Student: The target is a VapC family toxin from a type II toxin-antitoxin system of an unclassified Bifidobacterium: MIILDTNVVSETFKEDPDSHVAQWLKKQQPSSLRLCSITVAELLYGLRLMPEGRKKRDLSILITRTLLKYNGRTLSFDAASANNYAAIASQRKRAGHNVSIFDTQIAGIAAANHCSIATRNTKDFEDSGLDIINPWEYEG

The starting nanobody, numbered sequentially, is: EVQLVESGGGLVQAGGSLRLFCAASGFTISDYHFAWLRQAPGKRREWVALILSDGGTDYADSVKDRFTISRDNAKNTVSLQMNSLKPEDTAIYFCARINVLNYDLWGQGTQVTVSS

The predicted pose of the binder on its target:
């Protein structure tokens, strides 16, 4: 089970996505992929900040289609996630890392659900105890 | 109570047209996104068309350029114009309201049968 970070999902909205990311996604069984509620919040928030127009309307369609595609496979930030959040956040803070609320919430969800995380920004999950995948570095 | 009711289904010859209607009651459609889905005999339910609250639309490749989804907020209806119908379009057609991550309200469906 692999949670797609927001940057991986956003890559799929581009006209010409990075070829390594596209190849990595094509290799995955769709049933093994997950979104999380934090990514949903970030996508919808980013959409609300856009000015009215065709660009916003087109992105609204892509986001809506993507969220419906992951029906039943989008993980929530629940009590188990919150417990894992606290453990990961405290460990990273003691190790001298900046603790990003959004990234640490994603890590808490991943830990609670025994998921890996696919992301471009692997440093943001350093010392989380999770398996981190960078699809931009996929080599076939 | 909150409902969606489909109508306009029936038997039509290949190459013909039908218009489906989805009437909403118990709520106003203006702030909601909607989809049409269909289920052919022995097959899984598949997405057909999407309409956003702002009027943006998208279609499955199999129906693109033949089907048109529209909404009439004043009549509280969503509709699906189906042109150049093929036997492969034979299915029960469902209207569904979209709640961010899922379809949270469904109609009972209307049968469309396309004969060759």
């Amino acid at each position: 089970m692999i949670i797609l970070d927001t940057n991986v999902v956003s890559e799929t909205f581009k006209e010409d996505p990075d070829s390594h990311v596209a190849q990595w996604l094509k290799k995955q069984q769709p049933s093994s992929l997950r979104l999380c509620s934090i990514t949903v919040a970030e996508l919808l928030y980013g959409l609300r900040l856009m000015p009215e127009g065709r660009k916003k309307r087109d992105l609204s369609i892509l986001i809506t289609r993507t969220l419906l595609k992951y029906n039943g496979r989008t993980l929530s930030f629940d009590a188990a996630s919150a417990n894992n959040y606290a453990a990961i956040a405290s460990q990273r803070k003691r190790a001298g890392h900046n603790v990003s609320i959004f990234d640490t919430q994603i890590a808490g969800i991943a830990a609670a659900n025994h998921c890996s995380i696919a992301t471009r920004n692997t440093k943001d999950f350093e010392d989380s105890g999770l398996d981190i995948i960078n699809p931009w570095e996929y080599e076939g | 109570e909150v409902q969606l009711v489909e109508s306009g289904g029936g038997l039509v010859q290949a190459g013909g047209s039908l218009r489906l209607f989805c009437a909403a009651s118990g709520f106003t459609i203006s702030d909601y996104h909607f989809a049409w889905l269909r289920q052919a005999p022995g097959k899984r339910r598949e997405w057909v068309a999407l309409i956003l609250s702002d009027g943006g639309t998208d279609y499955a490749d199999s129906v693109k350029d033949r089907f048109t989804i529209s909404r009439d907020n004043a009549k509280n209806t969503v509709s699906l114009q189906m042109n150049s119908l093929k036997p492969e379009d034979t299915a029960i057609y469902f209207c569904a309201r979209i709640n961010v991550l899922n379809y949270d309200l469904w109609g009972q469906g209307t049968q469309v049968t396309v004969s060759s």

Tutor: Every structure and effect on binding here comes from computation rather than measurement.

Student: The first mutant changes the nanobody's aspartate 54 to asparagine and asparagine 102 to arginine. Asp54 in CDR2 grazes target Arg57, while Asn102 in CDR3 grazes target Leu68 and Asn71. What happens?

Tutor: Predicted affinity is essentially unchanged, so the starting design remains the running best. Asn54 additionally brushes target Ser60, but both positions stay peripheral, which may explain the tie.

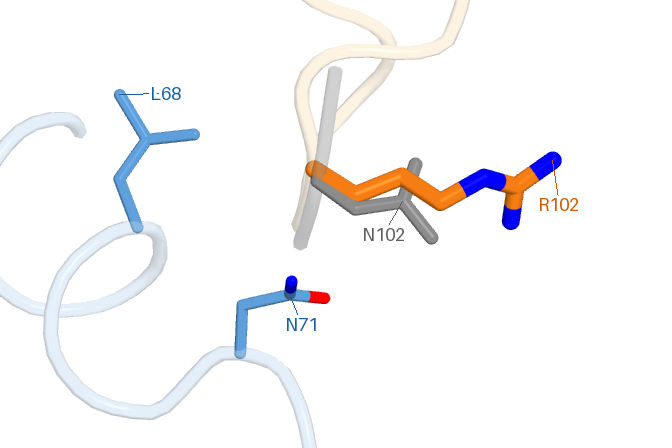
Asparagine 102 to arginine beside target Leu68 and Asn71, with the old side chain gray, the new orange and target residues blue. The close-ups each come from a single predicted structure, whose polar contacts are dashed; a bond that most other predictions lack is treated as absent in the text.

Student: What about leucine 52 to serine with aspartate 58 to tyrosine? In CDR2, Leu52 rests against target Ser60, Ile61 and Thr64, and Asp58 against Ile61.

Tutor: Predicted affinity decreases sharply, and no reliable binding arrangement emerges. Serine may leave that helical surface poorly covered, or tyrosine may crowd it.

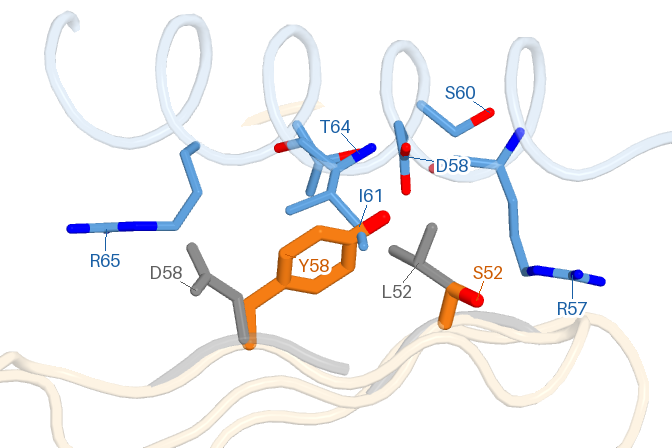
Leucine 52 to serine and aspartate 58 to tyrosine, overlaid on the earlier pose near target Ser60, Ile61, Thr64 and Arg65.

Student: Tyr103 in CDR3 lies against target Leu68. How does tyrosine 103 to valine fare?

Tutor: It is inferior by the score. Val103 meets target Asn71 through packing and a backbone hydrogen bond. Despite gains elsewhere, binder Ile98 loses target Leu68 and binder Leu101 loses target Leu67, suggesting that the ring helps seat CDR3.

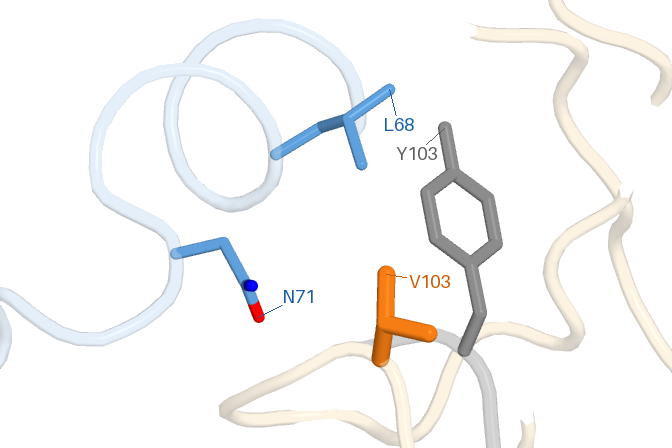
Tyrosine 103 to valine, with target Leu68 and Asn71.

Student: And aspartate 58 to isoleucine with asparagine 102 to aspartate? Asp58 touches target Ile61, and Asn102 skims target Leu68 and Asn71.

Tutor: The pair is expected to reduce affinity greatly. The nanobody cannot be placed confidently, so there are no contacts to assign the blame.

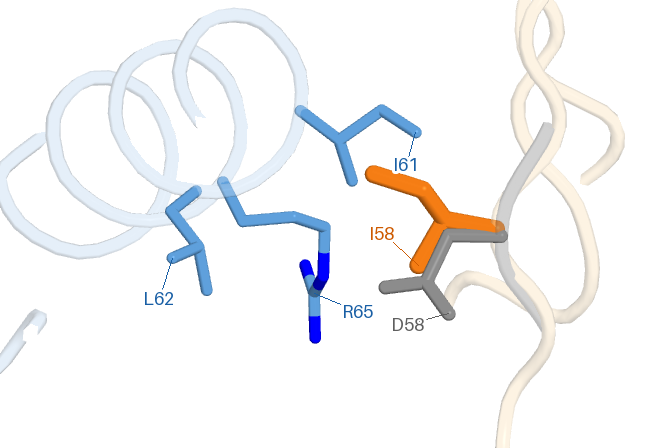
Aspartate 58 to isoleucine, overlaid on the earlier pose near target Ile61, Leu62 and Arg65.

Student: Next come leucine 50 to glutamate in CDR2 and isoleucine 98 to arginine in CDR3. Both original residues contact target Thr64, and Ile98 also meets target Leu68.

Tutor: This mutant is far inferior by the score and has no dependable pose. Burying charges where hydrophobic side chains sat is probably costly.

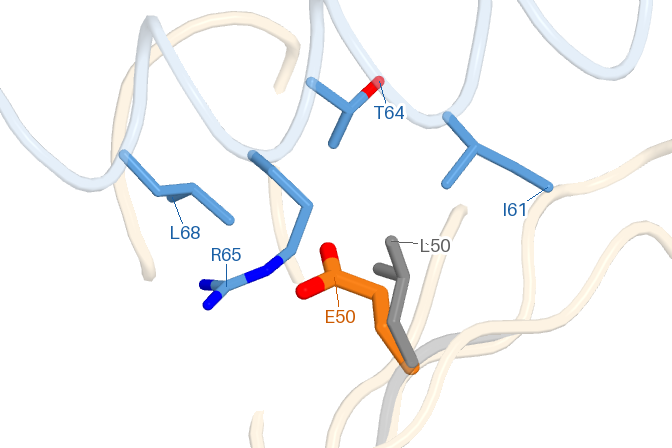
Leucine 50 to glutamate, overlaid on the earlier pose near target Ile61, Thr64, Arg65 and Leu68.

Student: What of leucine 101 to aspartate with asparagine 102 to arginine? Leu101 sits against target Val40 and Leu67, while Asn102 grazes target Leu68 and Asn71.

Tutor: Predicted affinity increases, making this the running best. Asp101 keeps Leu67 but loses Val40, and Arg102 retains the same light touches. These contacts do not explain the gain, and neither substitution is tested alone.

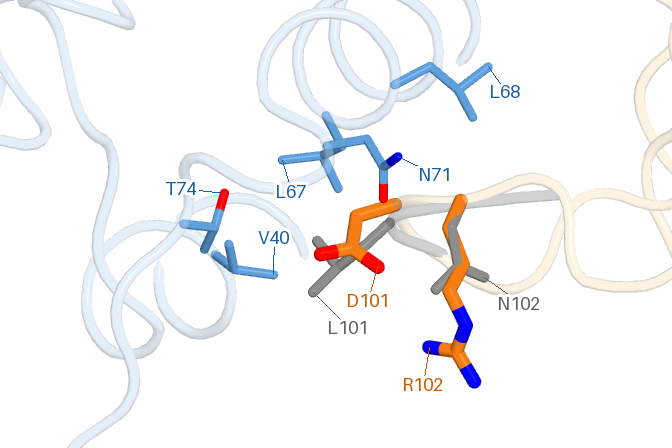
Leucine 101 to aspartate and asparagine 102 to arginine, with target Val40, Leu67, Leu68, Asn71 and Thr74.

Student: On that background, how about threonine 57 to asparagine and aspartate 101 to serine? Thr57 in CDR2 brushes target Ile61, and Asp101 contacts target Leu67.

Tutor: Together they are expected to reduce affinity. Both contacts persist, so the cause is unclear, though losing the charge at 101 might matter.

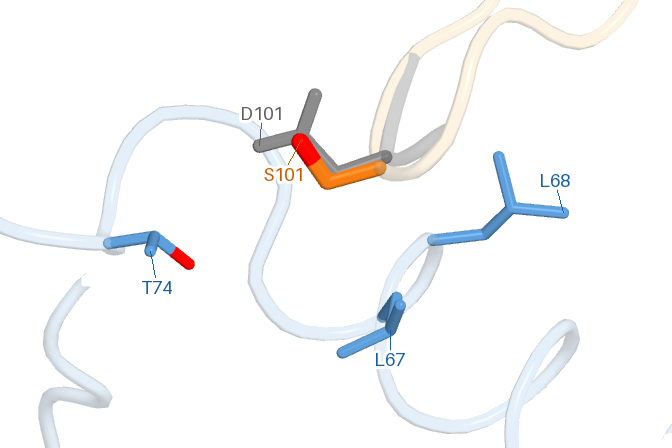
Aspartate 101 to serine, with target Leu67, Leu68 and Thr74.

Student: Binder Asp58 touches target Ile61 and now forms a salt bridge with target Arg65, while binder Arg102 skims target Leu68 and Asn71. What follows from aspartate 58 to tryptophan with arginine 102 to tryptophan?

Tutor: Predicted affinity decreases steeply, with no trustworthy pose. Tryptophan cannot make that salt bridge, a plausible cause, although bulk at either position could contribute.

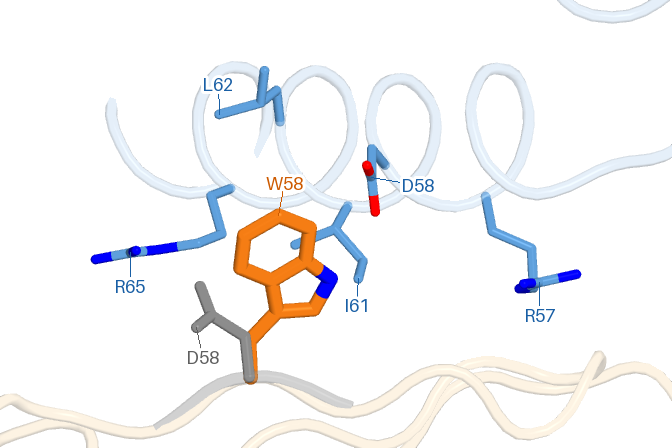
Aspartate 58 to tryptophan, overlaid on the earlier pose near target Arg57, Ile61, Leu62 and Arg65.

Student: Then there is aspartate 54 to asparagine with asparagine 99 to phenylalanine. Asp54 now leans on target Arg57, while Asn99 in CDR3 has no stable target contact.

Tutor: This one is superior by the score and becomes the running best. Asn54 only grazes target Arg57 and Ser60, and Phe99 finds no steady partner, leaving the improvement unexplained. The earlier tie involving Asn54 hints at Phe99 without isolating it.

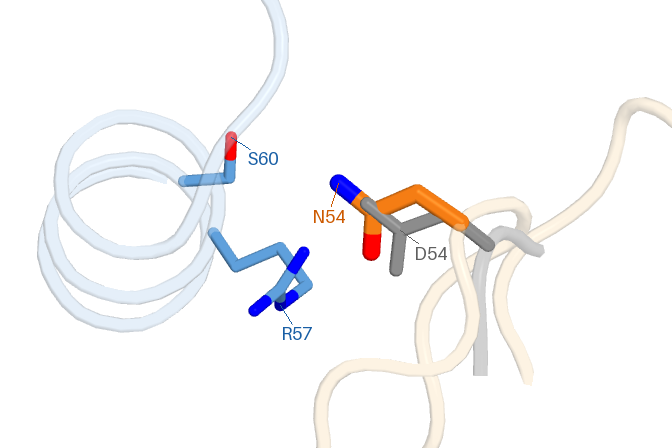
Aspartate 54 to asparagine, with target Arg57 and Ser60.

Student: What about leucine 50 to aspartate and threonine 57 to leucine? Leu50 contacts target Thr64, and Thr57 just reaches target Ile61.

Tutor: By the score, that is far inferior. No convincing complex forms, as in the mutant containing Glu50, suggesting that position 50 tolerates negative charge poorly.

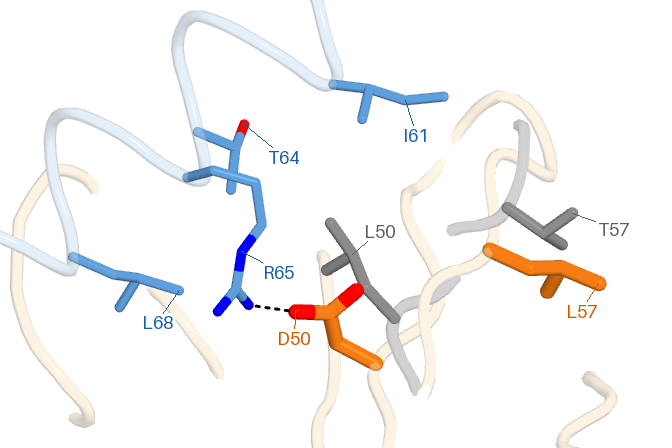
Leucine 50 to aspartate and threonine 57 to leucine, with target Ile61, Thr64, Arg65 and Leu68.

Student: And leucine 52 to aspartate with tyrosine 103 to valine? Leu52 covers target Ser60, Ile61 and Thr64, and Tyr103 meets target Leu68.

Tutor: They are expected to reduce affinity severely. Asp52 keeps those neighbors and adds hydrogen bonds to Ser60 and the Ile61 backbone. Despite new packing elsewhere, Val103 has no steady contact, and binder Trp47 loses target Arg65. The hydrogen bonds may not repay stripping water from a carboxylate, though Val103 is also unfavorable alone.

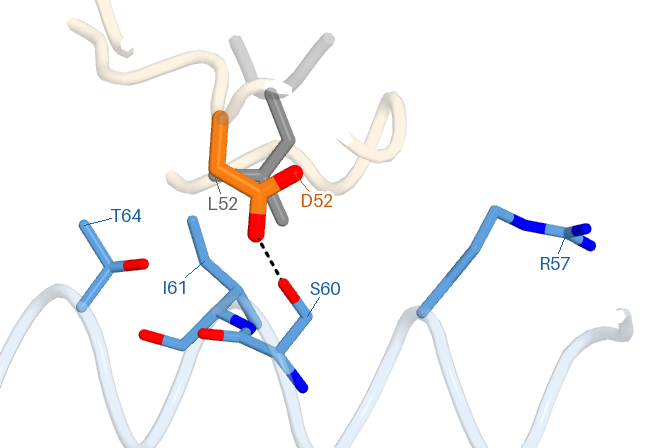
Leucine 52 to aspartate, with target Arg57, Ser60, Ile61 and Thr64.

Student: How do asparagine 54 to valine and valine 100 to phenylalanine fare? Asn54 brushes target Arg57 and Ser60, and Val100 in CDR3 brushes target Val40, Leu44 and Leu67.

Tutor: Predicted affinity decreases. Val54 settles against Arg57 and Phe100 against Val40 and Leu67, but binder Leu52 loses target Thr64. Closer packing at the edges may unsettle the center.

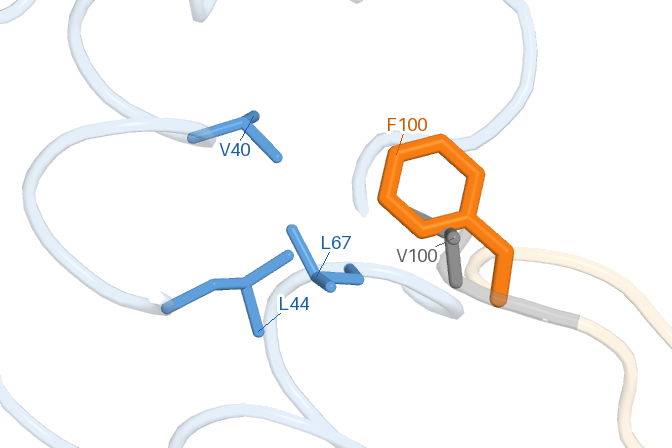
Valine 100 to phenylalanine, with target Val40, Leu44 and Leu67.

Student: Binder Leu50 rests on target Thr64. What does leucine 50 to threonine do alone?

Tutor: It is far inferior by the score. Thr50 makes no lasting contact, the nanobody shifts, and its Trp47 leaves target Arg65. Leucine's longer hydrophobic side chain apparently helps hold the pose.

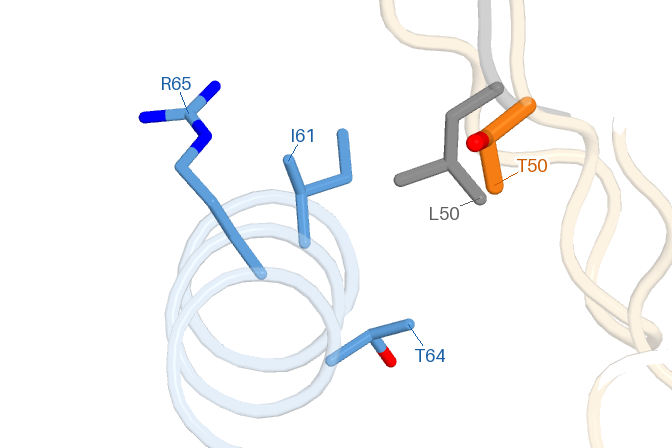
Leucine 50 to threonine, with target Ile61, Thr64 and Arg65.

Student: And tyrosine 103 to phenylalanine, at the contact with target Leu68?

Tutor: Predicted affinity holds about level, and the running best keeps tyrosine. Phe103 still meets Leu68, while binder Leu50 trades target Thr64 for Arg65. The hydroxyl seems dispensable.

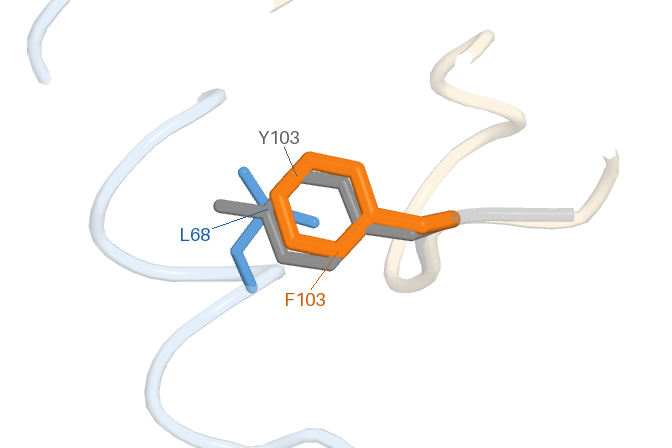
Tyrosine 103 to phenylalanine, with target Leu68.

Student: Binder Ile98 also lies against target Leu68. What about isoleucine 98 to asparagine?

Tutor: That substitution is expected to reduce affinity. Asn98 preserves the contact, but a polar amide is probably a poorer partner for leucine.

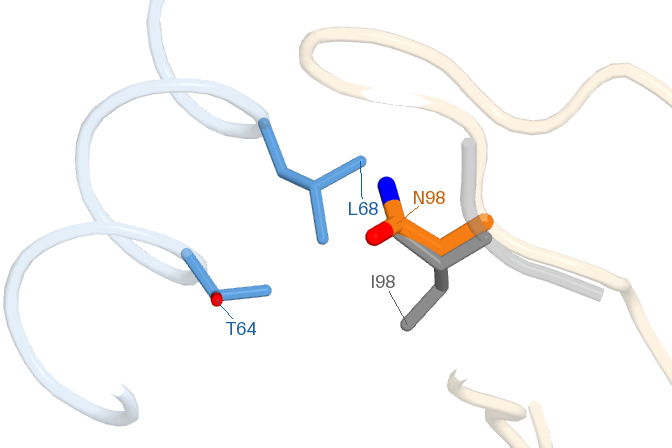
Isoleucine 98 to asparagine, with target Thr64 and Leu68.

Student: What of valine 100 to tyrosine, where valine lightly touches target Val40, Leu44 and Leu67?

Tutor: Predicted affinity decreases greatly. Tyr100 packs against Leu44 alone. Together with the Phe100 mutant, this suggests that large rings fit poorly here.

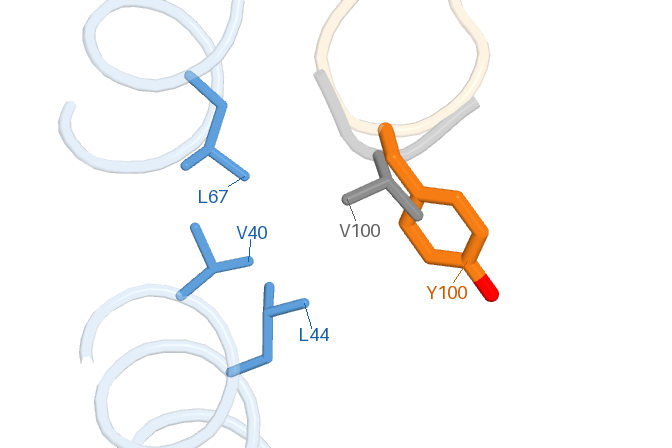
Valine 100 to tyrosine, with target Val40, Leu44 and Leu67.

Student: Tyr32 in CDR1 has no consistent target contact. How does tyrosine 32 to histidine fare?

Tutor: It is expected to enhance affinity and joins the running best. His32 has no steady contact either, but binder Asp101 gains a backbone hydrogen bond to target Asn71, and binder Leu50 moves from target Thr64 to Arg65. The effect is presumably indirect, perhaps through loop positioning.

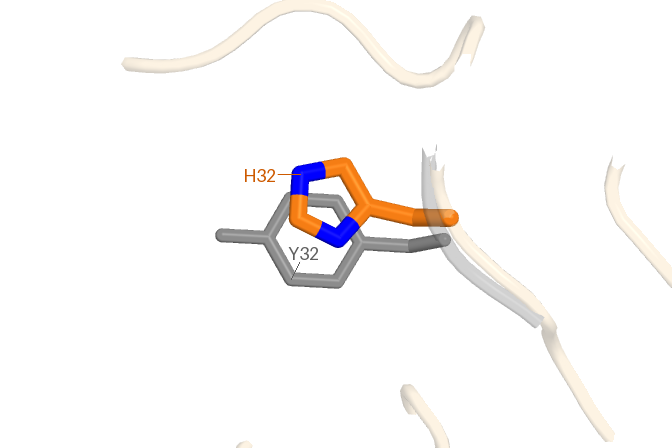
Tyrosine 32 to histidine, with no target residue close enough to draw.

Student: Which design is best overall?

Tutor: That one, carrying His32, Asn54, Phe99, Asp101 and Arg102. It is far superior to the start by the score, with a confidently predicted interface: EVQLVESGGGLVQAGGSLRLFCAASGFTISDHHFAWLRQAPGKRREWVALILSNGGTDYADSVKDRFTISRDNAKNTVSLQMNSLKPEDTAIYFCARIFVDRYDLWGQGTQVTVSS

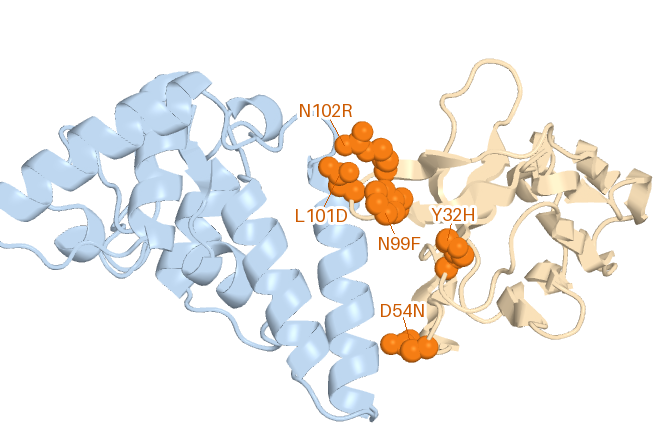
The final complex, with the target pale blue, the binder pale orange and side chains differing from the start as orange spheres.

Student: So what does this target want from a binder?

Tutor: The predictions favor hydrophobic coverage of the target's helical surface from Ser60 to Leu68. Binder Leu52 spans target Ser60, Ile61 and Thr64, while framework Trp47 and CDR2 Leu50 meet target Arg65, which also forms a salt bridge with binder Asp58. Target Leu68 suits isoleucine at binder position 98 and an aromatic ring at 103.

Around that core, they favor a compact valine at binder position 100, His32, and the pairs Asp101 with Arg102 and Asn54 with Phe99, although credit within each pair is unresolved. They argue against polar or charged replacements at 50, 52 and 98, losing aspartate at 58, valine at 103 and large rings at 100, with the evidence for 52 and 58 coming only from double mutants.